# A nanobody against a Mucilaginibacter single-stranded DNA-binding protein

Target sequence: MLNRNTVNKVILMGYISNAPRWHKVESQLFLCFTLVTTERIKTVGEQQVHEEQHKVSVPANLADADVLVKGTTLYLQGRLQTKMVLDENKVRHYRSEIVALGIEPIEIKTPVLAQTAIH

Starting nanobody sequence: EVQLLESGGGLVQPGGSLRLSCAASGRISRFALMAWFRQAPGKERELVSEIFRQGSTNYADSVKGRFTISRDNSKNTLYLQMNSLKPEDTAVYYCNAIRAPRGREYKYWGQGTLVTVSS

Modelled complex:
Amino acid sequence: MLNRNTVNKVILMGYISNAPRWHKVESQLFLCFTLVTTERIKTVGEQQVHEEQHKVSVPANLADADVLVKGTTLYLQGRLQTKMVLDENKVRHYRSEIVALGIEPIEIKTPVLAQTAIH
Amino acid sequence: EVQLLESGGGLVQPGGSLRLSCAASGRISRFALMAWFRQAPGKERELVSEIFRQGSTNYADSVKGRFTISRDNSKNTLYLQMNSLKPEDTAVYYCNAIRAPRGREYKYWGQGTLVTVSS
């Protein structure tokens, strides 16, 4: 008998584009931000930079708000999740977001003293 | 280990005001969330108000417009200003804080301070 196996996996490498914010959903705490990925794609004989914005929610037990800040580059493993949101007219909307299952900040920093010659 | 110490409770007549304080032994600017809970005799502990690291706040419907949560990061102190107090506000009030360093979630509670609203 075959098991019905499905896959819901997202792998991204990009940078945080906004100040992360804490949100609580059913007593569970998440650090939320937008992750930007860029790529060069060819369109009608031209190369163009394409940006994708991804809404990411990081459970508190995976989050480090002192490291995950605007501008941080990171590697993310997660899953897609559809979220129901009510607008001001009480109409239901469904938004995709990525729930992080693993996060690795990518250190690209140069030592400040070596870079700036100022203390 | 963070310690939370509430103060400012007491006996007050209906319509009166009190300000509760919660002194923390750590830097409250790094907490993901701080909150006030209360527990009346024979009832379950309930959320009164909360303030997230980014400064956004929530209030229980029963206290909205009468209570104000605030904090002073330089004094590591959370406050609850309670105005227009009613007998049903009688409870032990607890300070709560959640810190999420390095992908771990820690929850802290104070010992509580008693507020009695009675003529």

The site on the target, a single-stranded DNA-binding protein from Mucilaginibacter, has a strand portion (Arg21 to Lys24, plus Leu29) and a loop (Ala60 to Asp66). At the outset, the binder's CDR2 lies against the strands, while its CDR3 reaches from there to the loop. Residues are numbered sequentially along each chain, not by an antibody scheme.

All structures and effects on binding here are computed, and none is measured. Each design mutates the parent, meaning the best binder so far, and is compared with it.

## Design 1

For binding, do serine 56 to glutamate and isoleucine 98 to methionine make an improvement or a regression?

Prediction: Neither; the design performs on par, and the parent stays.

In CDR2, Ser56 only grazes the target's Arg21, whereas the longer, negative glutamate forms a salt bridge with it. In CDR3, Met98 rests on the target's Leu29 as isoleucine does. The added charge pair brings no evident net gain.

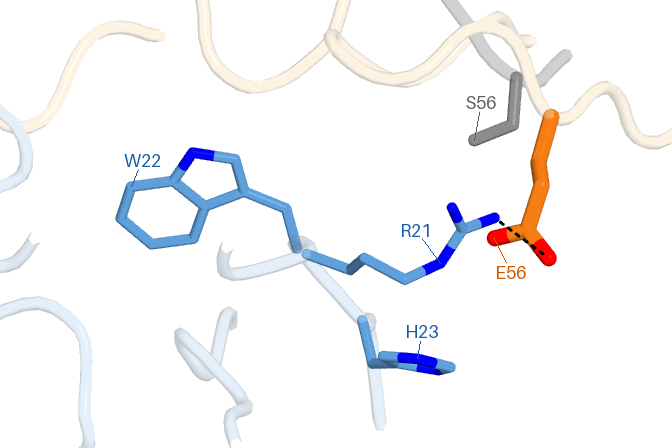
Serine 56 to glutamate beside target Arg21, Trp22 and His23, with the old side chain gray, the new one orange and target residues blue. The close-ups each come from a single predicted structure, whose polar contacts are dashed; some don't hold up in repeat predictions, and the text doesn't count them.

## Design 2

How do phenylalanine 52 to glutamate and arginine 104 to serine alter recognition of the target?

Prediction: Recognition worsens sharply, and the parent stays.

Phe52 in CDR2 nestles against the target's Trp22, His23, Lys24 and Leu29, while Arg104 in CDR3 merely brushes its Ala60 and Asn61. The mutant cannot be placed reliably. Losing the aromatic ring is the likelier cause, since a carboxylate is a poor substitute against nonpolar surfaces.

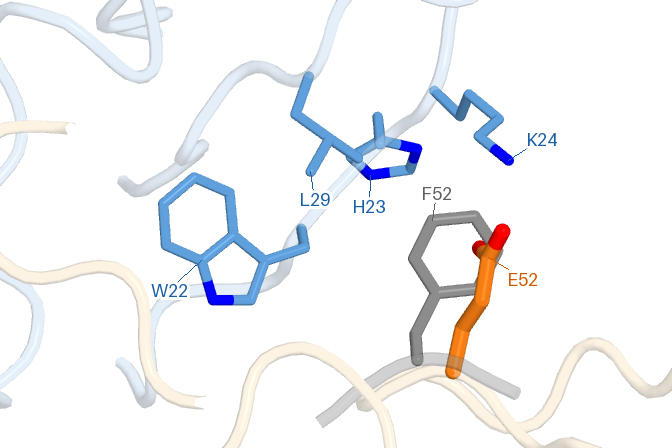
Phenylalanine 52 to glutamate, with target Trp22, His23, Lys24 and Leu29.

## Design 3

Do phenylalanine 52 to isoleucine and serine 56 to tyrosine weaken or strengthen the binder's grip?

Prediction: They weaken it greatly, so neither is kept.

Again no dependable binding arrangement emerges. Isoleucine is hydrophobic but branched, and may be unable to replace a flat ring against the target's Trp22. The bulky tyrosine, replacing a light touch on the target's Arg21, could also contribute.

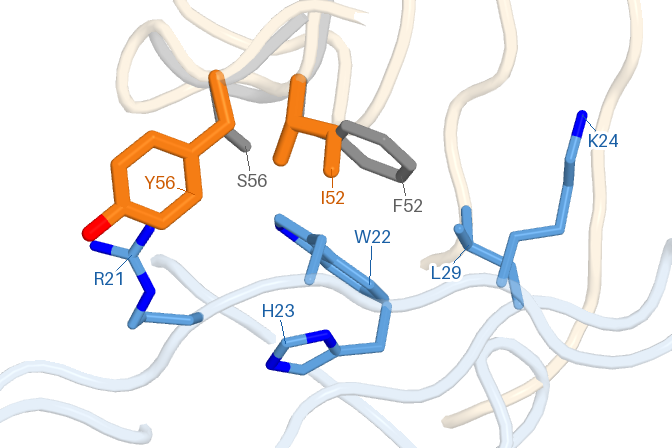
Phenylalanine 52 to isoleucine and serine 56 to tyrosine, overlaid on the parent's pose, with target Arg21 to Lys24 and Leu29.

## Design 4

With arginine 30 to lysine and serine 56 to aspartate, is binding stronger or weaker?

Prediction: Stronger. This design becomes the parent.

Arg30 in CDR1 hardly reaches the target's Asp66, but lysine lies against it and forms a salt bridge. Asp56 turns a marginal contact with the target's Arg21 into another salt bridge. Complementary charges on both portions of the site plausibly help, though neither mutation can be credited alone.

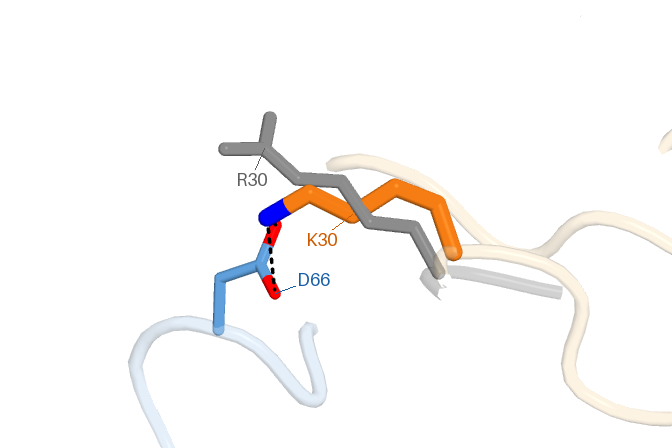
Arginine 30 to lysine, with target Asp66.

## Design 5

Are leucine 33 to methionine and phenylalanine 52 to isoleucine an improvement or a regression for binding?

Prediction: A large regression. Design 4 remains the parent.

In the parent, Leu33 of CDR1 and Phe52 both press on the target's Leu29. The mutant's position on the target is uncertain. Every replacement of Phe52 gives this result despite different accompanying mutations, which points to the ring as an anchor.

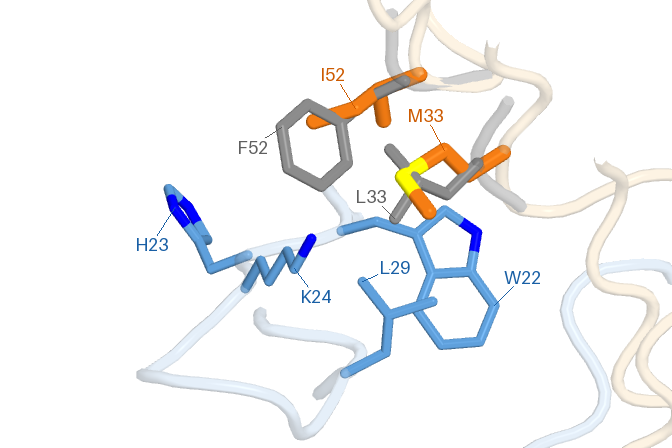
Leucine 33 to methionine and phenylalanine 52 to isoleucine, with target Trp22, His23, Lys24 and Leu29.

## Design 6

What do leucine 33 to phenylalanine and aspartate 56 to arginine do to recognition?

Prediction: Recognition worsens, and the parent stays.

The larger Phe33 keeps contact with the target's Leu29 and extends to its Lys24. Arg56 gives up the salt bridge to the target's Arg21 for a hydrogen bond to its His23. A positive charge near Arg21 may cost more than these contacts return.

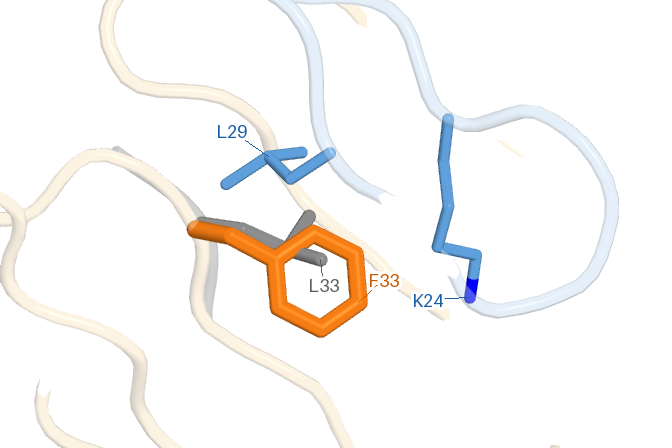
Leucine 33 to phenylalanine, with target Lys24 and Leu29.

## Design 7

Is the grip weakened or strengthened by alanine 100 to leucine and arginine 104 to isoleucine?

Prediction: Weakened, so both are dropped.

Leu100 touches the target's Trp22 and Ala60, as alanine does, while Ile104 loses arginine's faint contact with the target loop. Elsewhere, binder Phe52 leaves target Leu29, and binder Glu105 leaves target Ala60. The extra bulk at 100 may push neighbouring contacts apart.

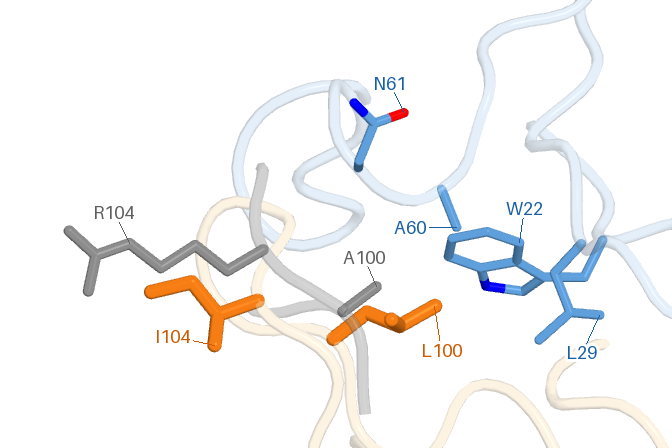
Alanine 100 to leucine and arginine 104 to isoleucine, with target Trp22, Leu29, Ala60 and Asn61.

## Design 8

Stronger or weaker: which describes binding after aspartate 56 to threonine and lysine 107 to asparagine?

Prediction: Much weaker. The parent stays.

Neutral Thr56 only skims the target's Arg21, losing the salt bridge. Position 107 in CDR3 makes no lasting contact either way. Binder Gln54 and Ile98 lose their packing on target Trp22 and Leu29 respectively, while binder Arg102 settles against target Asp64. These shifts do not clearly account for so large a drop.

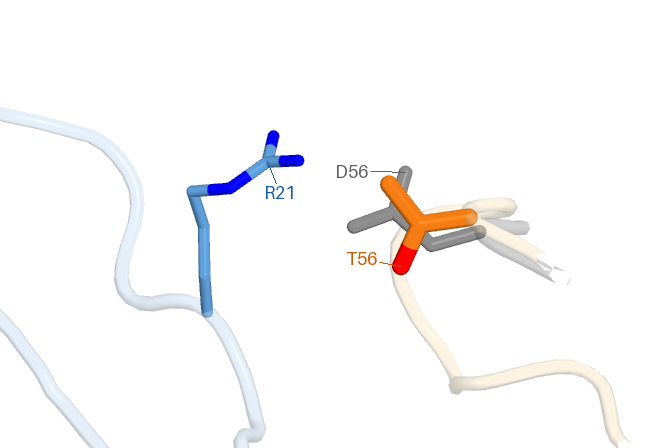
Aspartate 56 to threonine, with target Arg21.

## Design 9

Do arginine 53 to valine and glutamine 54 to asparagine improve binding or set it back?

Prediction: They set it back severely, and neither is kept.

In the parent's CDR2, Arg53 lies on the target's Trp22 and pairs with its Asp66. Gln54 rests on the target's Arg21 and Trp22 and hydrogen-bonds to the Trp22 backbone. The mutant finds no convincing placement. Valine cannot form the salt bridge, and asparagine may be too short to reach that backbone.

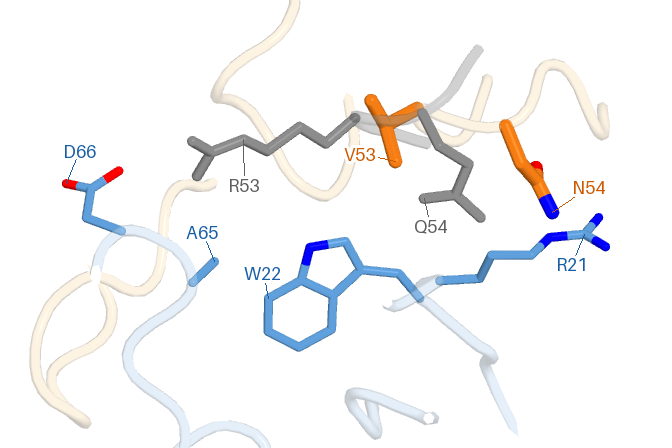
Arginine 53 to valine and glutamine 54 to asparagine, with target Arg21, Trp22, Ala65 and Asp66.

## Design 10

How does recognition respond to leucine 33 to phenylalanine and arginine 53 to alanine?

Prediction: It is essentially unchanged, and the parent stays.

Phe33 again spans the target's Lys24 and Leu29. Ala53 loses the salt bridge to the target's Asp66 and scarcely meets its Trp22. Unless these effects cancel, both mutations are tolerated, which shifts suspicion toward Arg56 in design 6 and Asn54 in design 9.

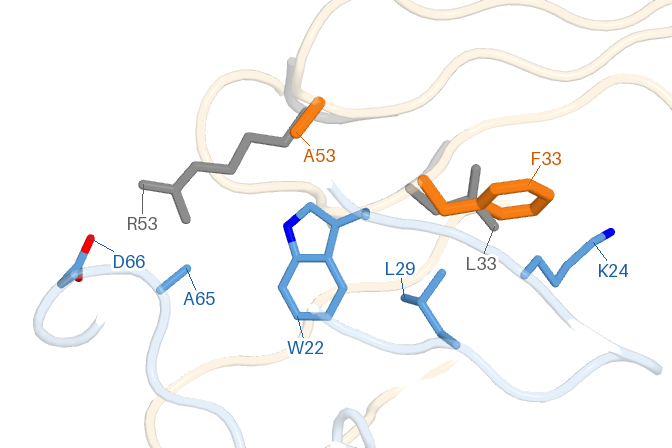
Leucine 33 to phenylalanine and arginine 53 to alanine, with target Trp22, Lys24, Leu29, Ala65 and Asp66.

## Design 11

Do proline 101 to valine and arginine 102 to glycine loosen or tighten the grip?

Prediction: They tighten it. This design becomes the parent, retaining Lys30 and Asp56.

In CDR3, Pro101 just grazes the target's Ala63, and Arg102 its Ala63 and Asp64. Now Val101 sits against Asp64, and the Gly102 backbone hydrogen-bonds to it. Removing proline's ring and adding glycine's flexibility may together let CDR3 fit the target loop more closely.

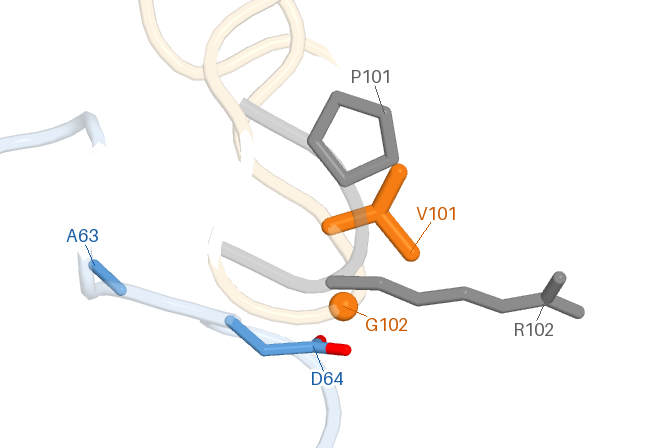
Proline 101 to valine and arginine 102 to glycine, with target Ala63 and Asp64.

## Design 12

Is binding stronger or weaker with alanine 32 to valine and arginine 53 to isoleucine?

Prediction: Neither; about equal. Design 11 remains the parent.

Val32 in CDR1 keeps alanine's contact with the target's Trp22. Ile53 makes little contact with Trp22 and has no salt bridge. Binder Ala100 trades packing on target Ala60 for a backbone hydrogen bond with target Ala65, and binder Lys30 stops packing on target Asp66. Gains and losses may balance.

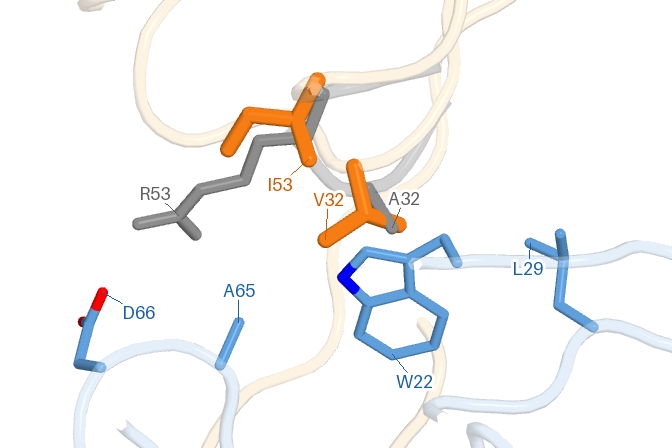
Alanine 32 to valine and arginine 53 to isoleucine, with target Trp22, Leu29, Ala65 and Asp66.

## Design 13

Is the design with glutamine 54 to aspartate and aspartate 56 to tryptophan an improvement or a regression in binding?

Prediction: A major regression. The parent stays.

No trustworthy complex emerges. Aspartate is shorter than glutamine and lacks its hydrogen-bond donor, which may break the link to the target's Trp22 backbone. This echoes design 9, but bulky Trp56, which cannot form the salt bridge to the target's Arg21, is also a suspect.

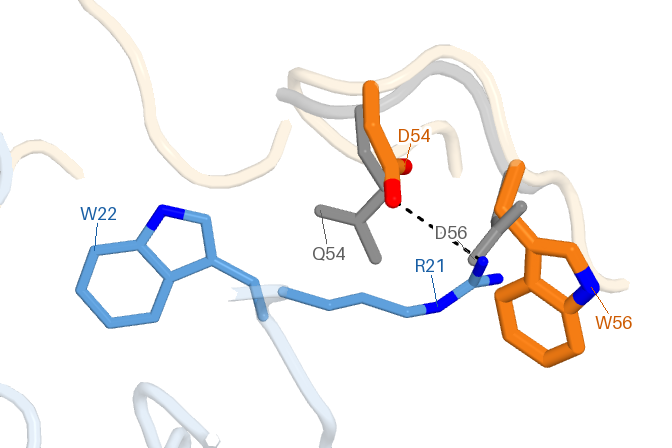
Glutamine 54 to aspartate and aspartate 56 to tryptophan, with target Arg21 and Trp22.

## Design 14

How do arginine 53 to leucine and valine 101 to threonine affect recognition?

Prediction: Recognition stays about level, and neither is kept.

Leu53 preserves contact with the target's Trp22 but not the salt bridge. Thr101, similar in shape to valine, swaps packing on the target's Asp64 for a hydrogen bond. As in design 12, the backbones of binder Ala100 and target Ala65 pair up while Lys30's packing is lost. Position 101 appears to accept either chemistry.

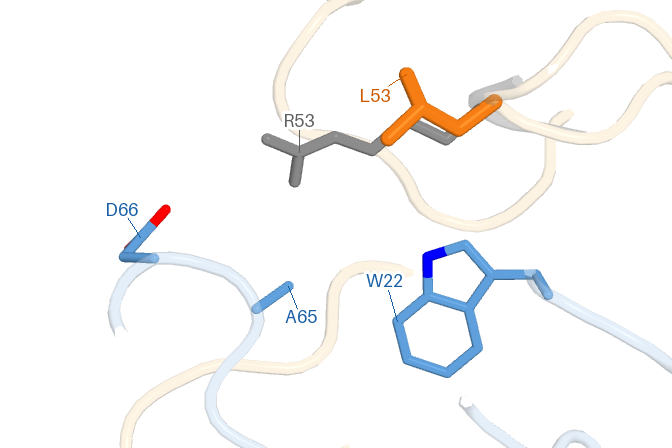
Arginine 53 to leucine, with target Trp22, Ala65 and Asp66.

## Design 15

Do arginine 53 to glycine and aspartate 56 to glycine weaken or strengthen the grip?

Prediction: Neither; it is essentially unchanged, and the parent stays.

Their salt bridges to the target's Asp66 and Arg21 disappear, leaving only Gly53's slight touch on its Trp22. The same changes at binder Ala100 and Lys30 recur. Neither bridge seems essential in this parent, so the lost bridge alone is a doubtful explanation for design 8.

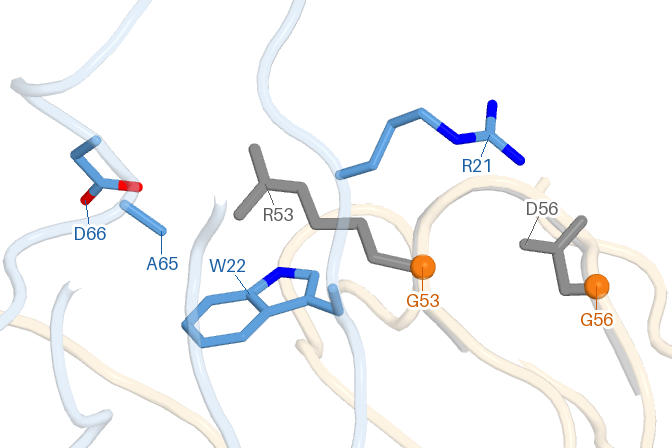
Arginine 53 to glycine and aspartate 56 to glycine, with target Arg21, Trp22, Ala65 and Asp66.

## Design 16

Which word fits binding after glutamate 50 to aspartate and glycine 103 to tryptophan: stronger or weaker?

Prediction: Weaker. The parent stays.

Asp50 in CDR2 keeps the salt bridge to the target's Lys24. Trp103 in CDR3 retains the backbone hydrogen bond with the target's Ala63 and adds packing on target Ala63, Asp64, Val67, Leu68, Ile103 and Pro105. Binder Ala100 gains the bond to target Ala65, but target Asp66 loses Lys30's packing and Arg53's salt bridge. Design 14 tolerates those same losses, so the contacts leave this decline unexplained.

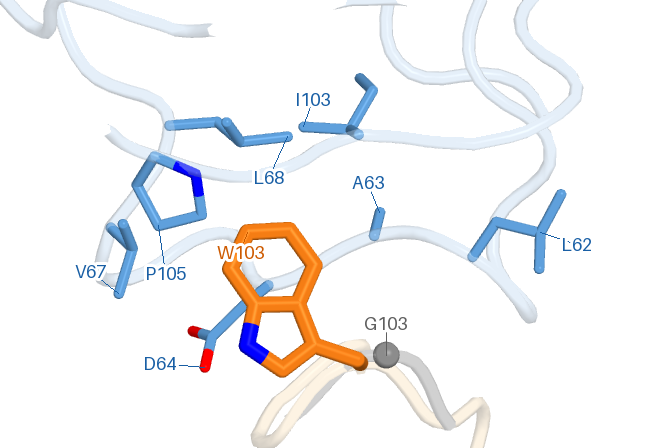
Glycine 103 to tryptophan, with target Leu62, Ala63, Asp64, Val67, Leu68, Ile103 and Pro105.

## Design 17

For binding, are alanine 100 to methionine and glutamate 105 to asparagine an improvement or a regression?

Prediction: A large regression, and both are dropped.

Met100 still meets the target's Trp22 and Ala60 but loses its Ala63. Asn105 gives up glutamate's packing on the target's Ala60 and Asn61. The backbone hydrogen bonds from binder Gly102 and Gly103 to the target loop also vanish. As in design 7, bulk at 100 may displace CDR3, though the shorter Asn105 could share responsibility.

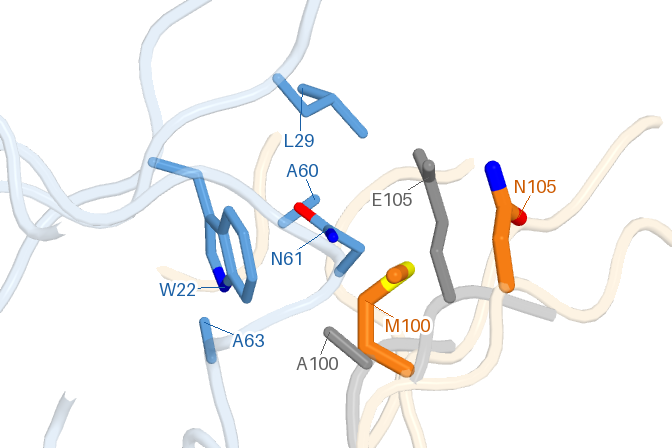
Alanine 100 to methionine and glutamate 105 to asparagine, with target Trp22, Leu29, Ala60, Asn61 and Ala63.

## What the predictions favor

Design 11 is the best overall, with a confidently modelled interface and much better predicted binding than the start. It carries arginine 30 to lysine, serine 56 to aspartate, proline 101 to valine and arginine 102 to glycine.

Final nanobody sequence: EVQLLESGGGLVQPGGSLRLSCAASGRISKFALMAWFRQAPGKERELVSEIFRQGDTNYADSVKGRFTISRDNSKNTLYLQMNSLKPEDTAVYYCNAIRAVGGREYKYWGQGTLVTVSS

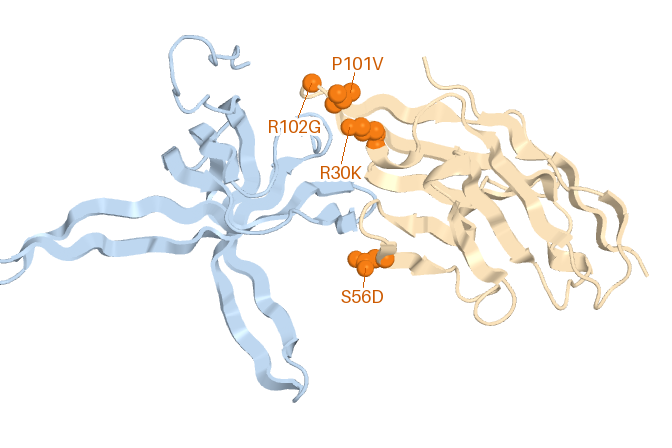
The final complex, with the target pale blue, the binder pale orange and side chains that differ from the start as orange spheres.

On the target's strands, the predictions favor an aromatic Phe52 against Trp22, His23, Lys24 and Leu29, with Gln54 long enough to reach the Trp22 backbone. Nonpolar side chains at binder positions 32, 33 and 98 cover target Trp22 and Leu29, and an acid at 50 meets target Lys24.

Along the target's loop, they favor a close-fitting CDR3: small Ala100, valine or threonine at 101, glycines at 102 and 103 whose backbones bond to target Asp64 and Ala63, and Glu105 against target Ala60 and Asn61. Lys30 and Asp56 together offer useful charge matches to target Asp66 and Arg21, although the bridge at 56 is not indispensable and position 53 accepts varied side chains.

Since every mutation is tested in a pair, the cautions are inferences. The predictions argue against replacing Phe52, shortening Gln54, enlarging Ala100, or putting a bulky or positive side chain at 56. Extra contact area, as with Trp103, does not by itself improve predicted binding.